Biochemist: The target is a Streptomyces PqqD family chaperone from lasso peptide biosynthesis.

Its sequence: MRLAQSVSTLDTDDGTVLLHERDGKFYQLNATGSEVLSRLLAGERLPDVVSGIAERSGAVRETVHRDVTALIDRLRGAGLVAP

The starting 68-residue minibinder: MIEVERIREDGRTVFRVRVRERDRRRVLRELAELARKLEEEYPPEELGLPPPGPYGGILEFPFEVEFE

The predicted pose of the binder on its target:
């Protein structure tokens, strides 16, 4: 997974912000969303990212997997990431 | 340098942001600071911000950013 070419990001204390420069849209990730994006950009595999979040949060793994999958779909649909 | 215009139509609030700055890191920092201020000044429902999901939340802030 890679950021799309016209996307700029900045890590803040509250999470990651993203700007899609071609459409002028601005997005905010929460802390968990920032972690998901960071790990996937670094080349980590989806199951490992899900496991890490589930362990830290104490949440059911299946719930985390669904939320992470939904986030990835949102990032793709918004043109923020590429395969 | 950014310029901000508040647009209110049919109960929706959008901020048109014109950017003269070319340093992308500085632009993002200024936009993030502006968003933080607006979240303190406006209720989330006026900004159209849904409650974040617990794991991997993403929000589209109501900006329309234009580079000059």
């Amino acid at each position: 997974m890679r950021l799309a070419q016209s996307v700029s990001t900045l890590d803040t204390d509250d999470g990651t912000v993203l700007l899609h420069e071609r459409d002028g849209k601005f997005y905010q990730l929460n802390a968990t969303g920032s972690e998901v994006l960071s790990r996937l950009l670094a080349g980590e595999r989806l199951p490992d990212v899900v496991s890490g979040i589930a362990e830290r949060s104490g949440a059911v793994r299946e719930t985390v997997h669904r939320d992470v999958t939904a986030l990835i779909d949102r990032l793709r649909g918004a043109g923020l990431v590429a395969p | 340098m950014i310029e901000v215009e508040r647009i209110r139509e049919d109960g929706r609030t959008v901020f048109r942001v014109r950017v003269r700055e070319r340093d992308r890191r500085r632009v993002l920092r200024e936009l993030a600071e502006l968003a933080r201020k607006l979240e303190e000044e406006y209720p989330p429902e006026e900004l159209g911000l849904p409650p974040p999901g617990p794991y991997g939340g993403i929000l589209e802030f109501p900006f329309e950013v234009e580079f000059e």

What is the site like?

Structural biologist: Every structure and outcome here is a model's prediction, not an experimental finding. The binder's helix lies against target strands bearing Val17, Leu19 and Phe26. Binder residues 57 to 65 make backbone hydrogen bonds with target Gly24, Phe26, Gln28 and Asn30, while binder Tyr55 and Ile58 reach the target's helices.

Biochemist: Characterise the first step, binder substitutions Leu28 to Phe and Phe63 to Glu.

Structural biologist: Helix residue Leu28 rests against target Ser8, Thr9, Leu10, Val17 and Leu19, and strand residue Phe63 against target Phe26. Predicted binding is greatly impaired, so the start remains the current lead. No reliable pose emerges; crowding at 28 or charge beside the target's ring could be responsible.

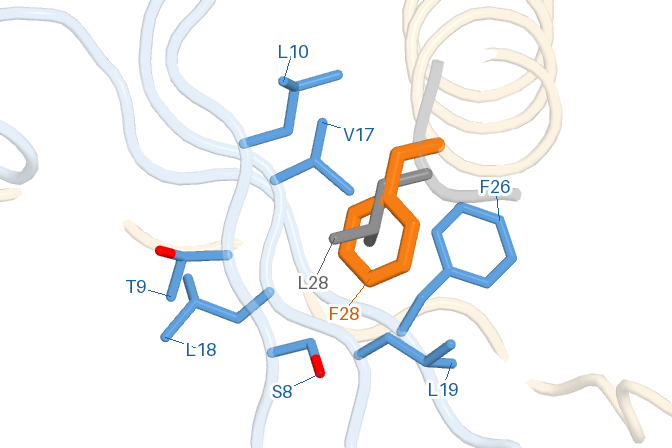
Leu28 to Phe near target Leu10, Val17 and Leu19, with the old side chain gray, the new orange and target residues blue. Throughout, dashed lines are the polar contacts of just the one model drawn; the description keeps to bonds found in a majority of the models.

Biochemist: Do Glu39 to Asp, Leu59 to Tyr and Glu60 to Gly improve binding?

Structural biologist: Glu39 grazes target Gln28, whose backbone pairs with strand residue Leu59. Glu60 salt-bridges target Lys25 and leans on Tyr27. No, predicted binding is worse. Tyr59 adds contacts with target Gln28, but Gly60 loses the bridge and packing, which may outweigh them.

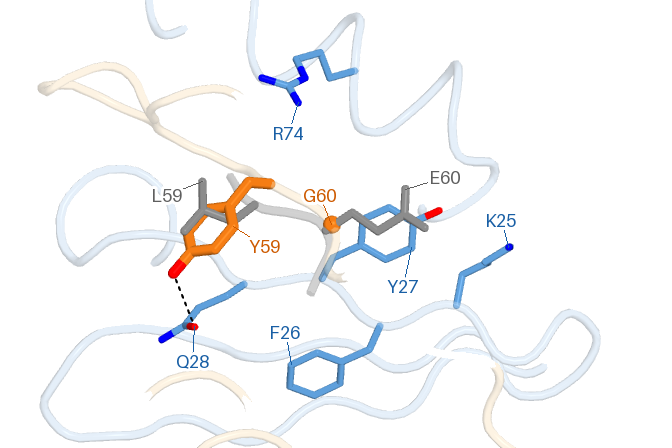
Leu59 to Tyr and Glu60 to Gly, with target Lys25, Tyr27 and Gln28.

Biochemist: Identify the impact of Pro51 to Tyr and Leu59 to Phe.

Structural biologist: Loop residue Pro51 has no lasting target contact; Leu59 pairs with target Gln28. Predicted strength is about the same, so neither is kept. Tyr51 stays unengaged, and Phe59 retains the pairing, which needs only backbone atoms.

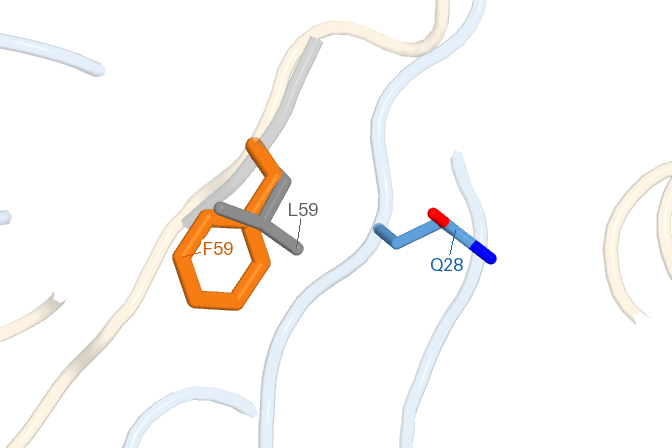
Leu59 to Phe beside target Gln28.

Biochemist: Do Ala35 to Leu, Ile58 to Phe and Leu59 to Val do anything at all?

Structural biologist: Ala35 brushes target Phe26 and Gln28, Leu59's partner. Ile58 nestles among target Tyr27, Leu29, Leu71 and Arg74. Yes, they sharply weaken modelled binding. Val59 stays paired, Leu35 packs closer, and Phe58 also reaches target Leu75 and Leu80. The added contacts don't explain the loss, though extra bulk may strain the fit.

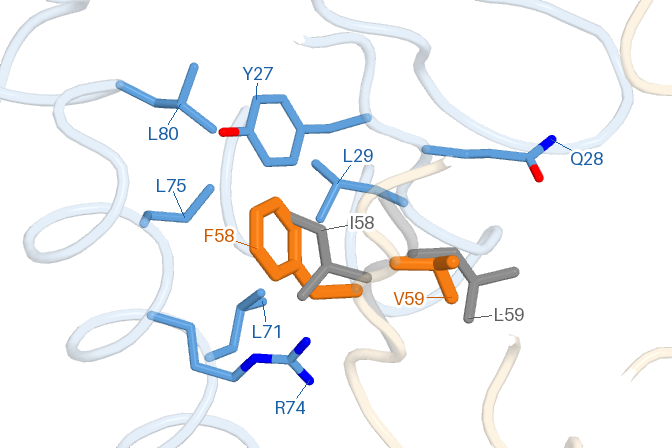
Ile58 to Phe and Leu59 to Val, with target Tyr27, Gln28, Leu71 and Arg74.

Biochemist: Do Glu60 to Leu and Val65 to Gln weaken the interaction?

Structural biologist: Glu60 engages target Lys25 and Tyr27; strand residue Val65 touches target Leu19 and pairs with Gly24. Yes, the predicted interaction is far weaker, with no dependable pose. Losing a salt bridge and making a hydrophobic contact polar could both contribute.

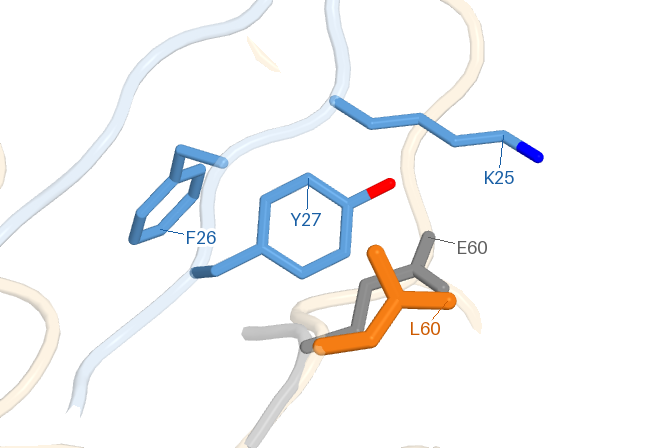
Glu60 to Leu near target Lys25, Phe26 and Tyr27.

Biochemist: Characterise the outcome of Leu59 to Arg and Phe63 to Gln.

Structural biologist: Leu59 pairs with target Gln28, and Phe63 covers target Phe26. Computed binding is impaired. Arg59 adds a hydrogen bond to target Gln28, but Gln63 only skims the target, so lost aromatic packing seems the likelier cause.

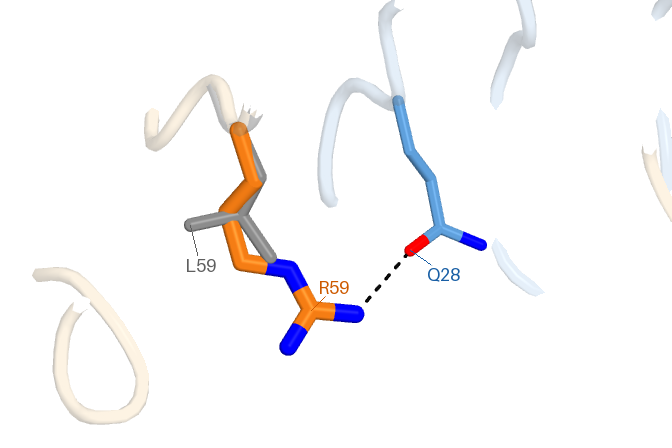
Leu59 to Arg beside target Gln28.

Biochemist: Do Leu28 to Met and Leu59 to Ile improve binding?

Structural biologist: Leu28 sits on the patch around target Val17; Leu59 bonds to target Gln28. No, the prediction is roughly neutral. Met28 keeps the patch and adds target Leu18, while Ile59 stays paired. Flexible methionine apparently stands in for leucine.

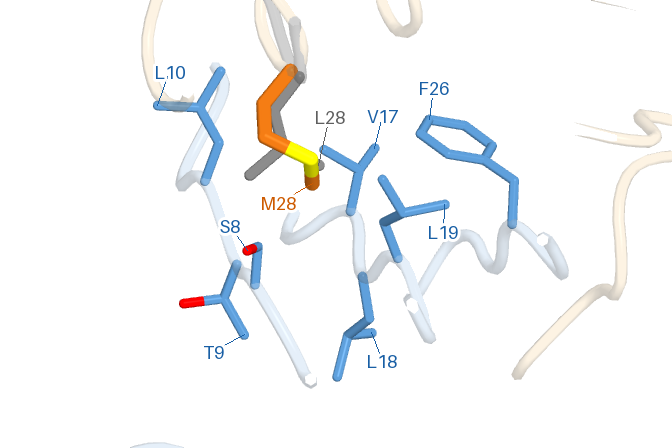
Leu28 to Met near target Val17, Leu18 and Leu19.

Biochemist: Identify the impact of Ile58 to Gln and Glu60 to Leu.

Structural biologist: Ile58 fills the pocket by target Leu29 and Leu71, and Glu60 bridges to target Lys25. Predicted strength decreases greatly. Both replacements make only glancing contact, and binder Gly57 loses its hydrogen bonds to target Asn30. The original side chains probably hold this stretch in place.

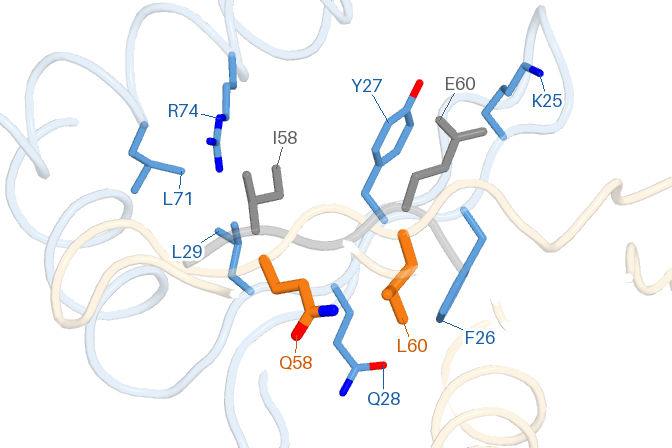
Ile58 to Gln and Glu60 to Leu, with target Lys25, Tyr27, Leu29 and Leu71.

Biochemist: Do Glu60 to Asp, Phe61 to Asn and Val65 to Phe affect binding at all?

Structural biologist: Glu60 meets target Lys25 and Tyr27; Phe61 and Val65 pair with target Phe26 and Gly24, respectively. Yes, expected binding is much weaker. Asp60 keeps the salt bridge, but both backbone pairings vanish, as does packing from 60 and 65 against target Tyr27 and Leu19. Binder Tyr55 also shifts. The bridge alone seems insufficient.

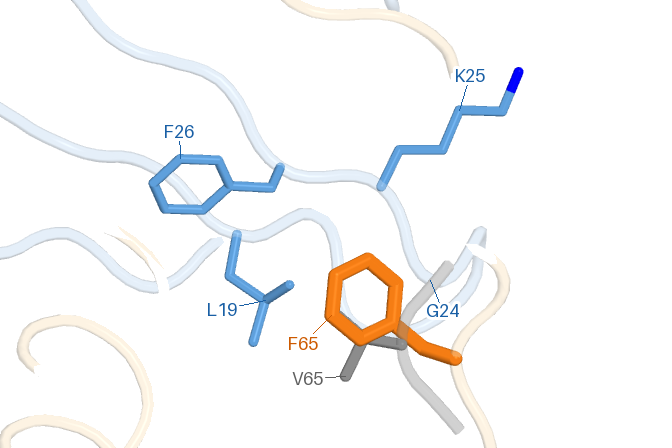
Val65 to Phe near target Leu19, Gly24 and Phe26.

Biochemist: Do Tyr55 to Thr and Val65 to Asn weaken the interaction?

Structural biologist: Loop residue Tyr55 spans target Thr32, Ala59, Thr63, Val64 and Asp67; Val65 contacts target Leu19 and Gly24. Yes, severely, in the prediction. Of those partners, Thr55 keeps only Asp67 and Asn65 only Gly24, while binder Gly57 releases target Asn30. Both substitutions remove hydrophobic surface, so either could be responsible.

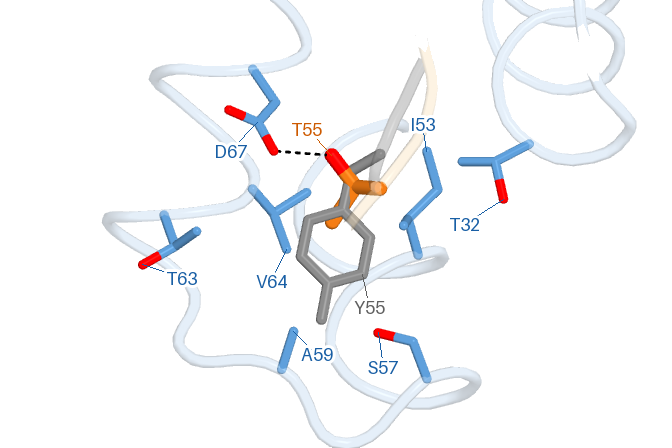
Tyr55 to Thr near target Thr32, Val64 and Asp67.

Biochemist: How would you characterise Pro54 to Lys with Leu59 to Phe?

Structural biologist: Loop residue Pro54 lightly touches target Asn30, Thr32 and Asp67; Leu59 pairs with target Gln28. Modelled binding is essentially unchanged. Those contacts persist, and binder Glu39 gains a hydrogen bond to target Gln28. Neither replaced side chain appears essential.

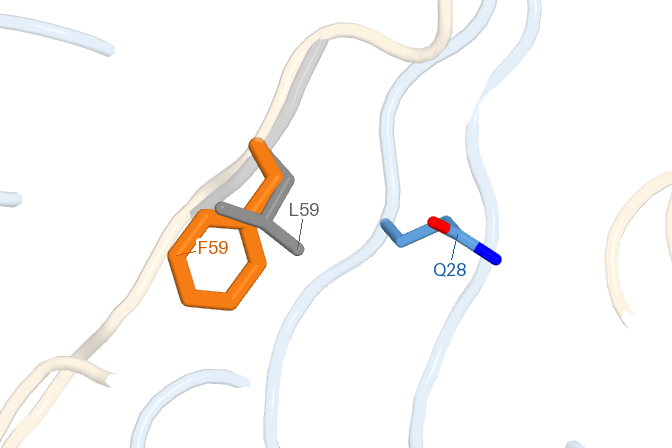
Leu59 to Phe with target Gln28.

Biochemist: Do Glu30 to Arg and Pro50 to Ser improve binding?

Structural biologist: Neither Glu30, in the helix, nor Pro50, in a loop, touches the target consistently. Yes, predicted binding improves, and this becomes the current lead. The replacements make no stable contact either, so contacts don't explain the gain.

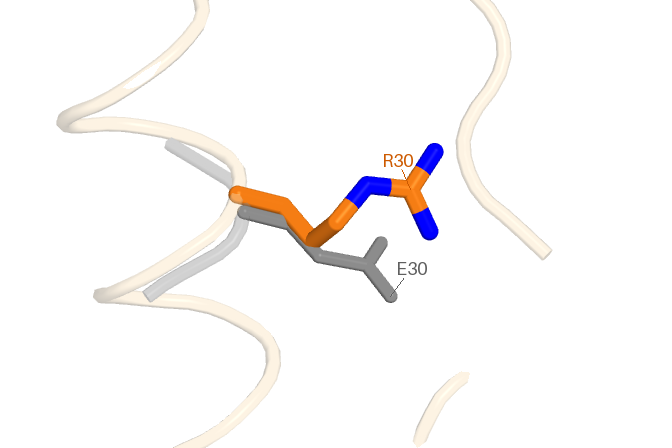
Glu30 to Arg, with no target residue close enough to draw.

Biochemist: Identify the impact of Ala32 to Ser, Val65 to Ile and Phe67 to Ile on that lead.

Structural biologist: Ala32 touches target Val17, Val65 target Leu19 and Gly24, and Phe67 target Leu19 and Glu21. Computed strength is practically unaffected, so the lead stands. Ser32 loosens its contact and Ile67 loses target Leu19, while Ile65 keeps its partners and adds target Phe26. Small losses and gains may cancel.

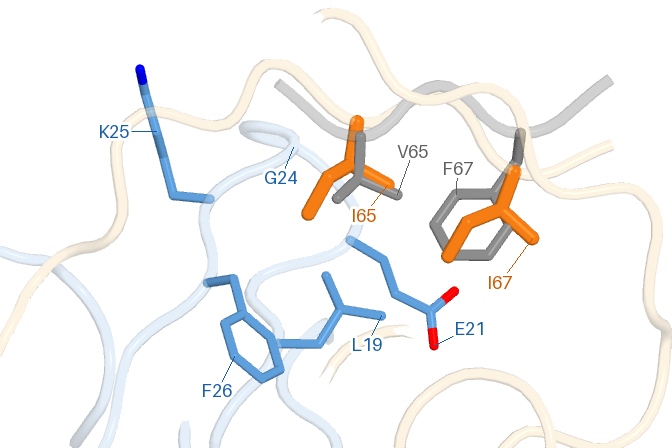
Val65 to Ile and Phe67 to Ile, with target Leu19, Glu21 and Gly24.

Biochemist: Do Leu28 to Met, Ala35 to Leu and Glu64 to Arg do anything?

Structural biologist: Leu28 occupies the target's Val17 patch, Ala35 grazes target Phe26 and Gln28, and Glu64 grazes target Gly24. Yes, they weaken predicted binding. Met28 and Leu35 both press on target Phe26, while Arg64 stays peripheral. Met28 is tolerated in an earlier step and Leu35 features in two losses, suggesting crowding at 35, though nothing isolates it.

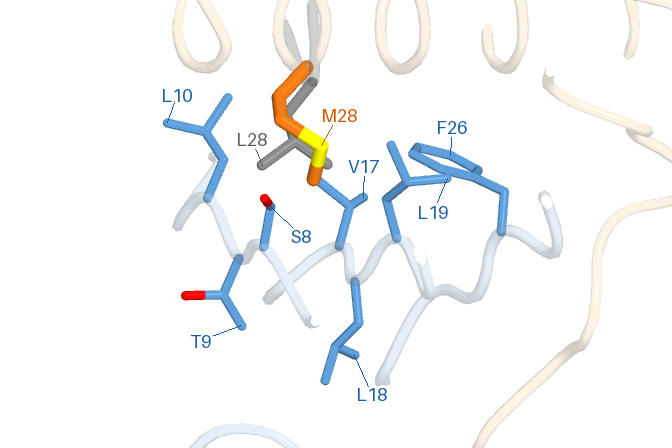
Leu28 to Met near target Val17, Leu19 and Phe26.

Biochemist: Do Ile2 to Leu, Ile7 to Phe and Arg20 to Phe weaken the interaction?

Structural biologist: Ile2 and Ile7, in the first strand, and Arg20, in a loop, lack persistent target contacts. No, the predicted interaction tightens, and all three substitutions join the current lead. The new residues are equally unengaged; an effect on the binder's own fold is only a guess.

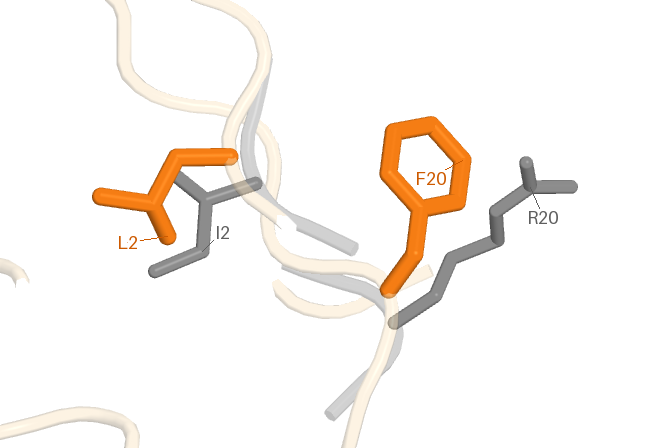
Ile2 to Leu and Arg20 to Phe, with no target residue near enough to show.

Biochemist: Characterise the outcome of Gly53 to Ala and Phe61 to Met.

Structural biologist: Both sit in loops. In the current lead, Gly53 brushes target Asn30 and Asp67, and Phe61 pairs with target Phe26. Predicted binding improves, and both substitutions are kept. Ala53 makes a backbone hydrogen bond to target Asn30 and rests against Asp67. Met61 stays paired and packs against target Phe26 and Gln28. Binder Leu31, Glu39 and Gly56 gain contacts with target Leu19, Gln28 and Thr32, respectively. Together, the substitutions may seat the binder more snugly.

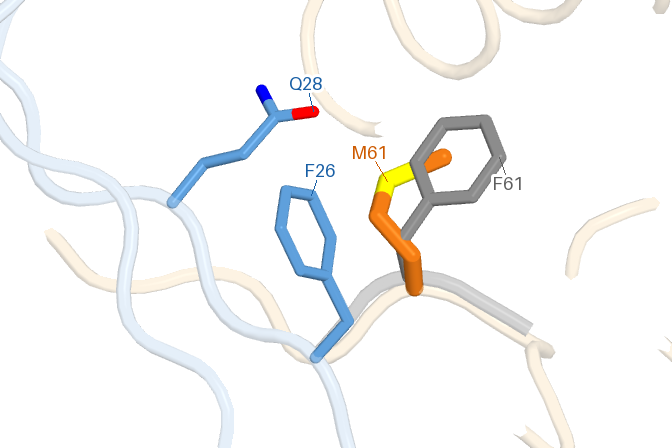
Phe61 to Met beside target Phe26 and Gln28.

Biochemist: Which design is best overall?

Structural biologist: That one, predicted to bind far better than the start. It carries Leu2, Phe7, Phe20, Arg30, Ser50, Ala53 and Met61.

Its sequence: MLEVERFREDGRTVFRVRVFERDRRRVLRRLAELARKLEEEYPPEELGLSPPAPYGGILEMPFEVEFE

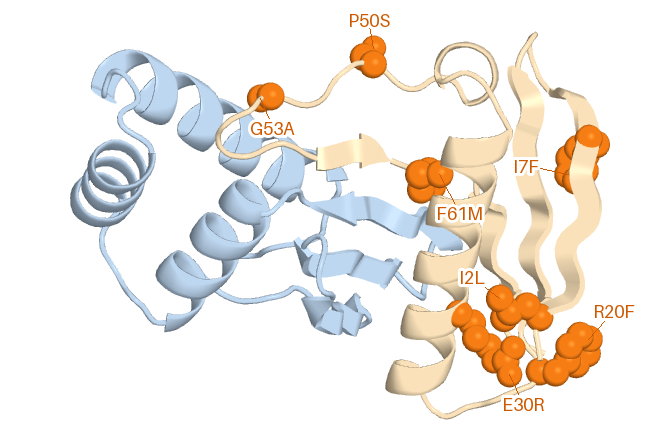
The final complex, target pale blue and binder pale orange, with side chains that differ from the start as orange spheres.

Biochemist: So what does this target want from a binder?

Structural biologist: The predictions favor intact backbone pairing with target Gly24, Phe26, Gln28 and Asn30, supported by well-fitting side chains. On the binder, that means leucine or methionine at 28, tyrosine at 55, isoleucine at 58, glutamate at 60, phenylalanine at 63 and valine or isoleucine at 65, plus Ala53 with Met61. Position 59 works mainly through its backbone and tolerates several hydrophobic residues, and positions outside the interface can matter too.

Because the substitutions come in groups, each preference is an inference. Still, the predictions favor avoiding extra bulk at 35, aromatic rings at 28, 58 and 65, polar replacements at 55, 58, 61, 63 and 65, and loss of the acid facing target Lys25.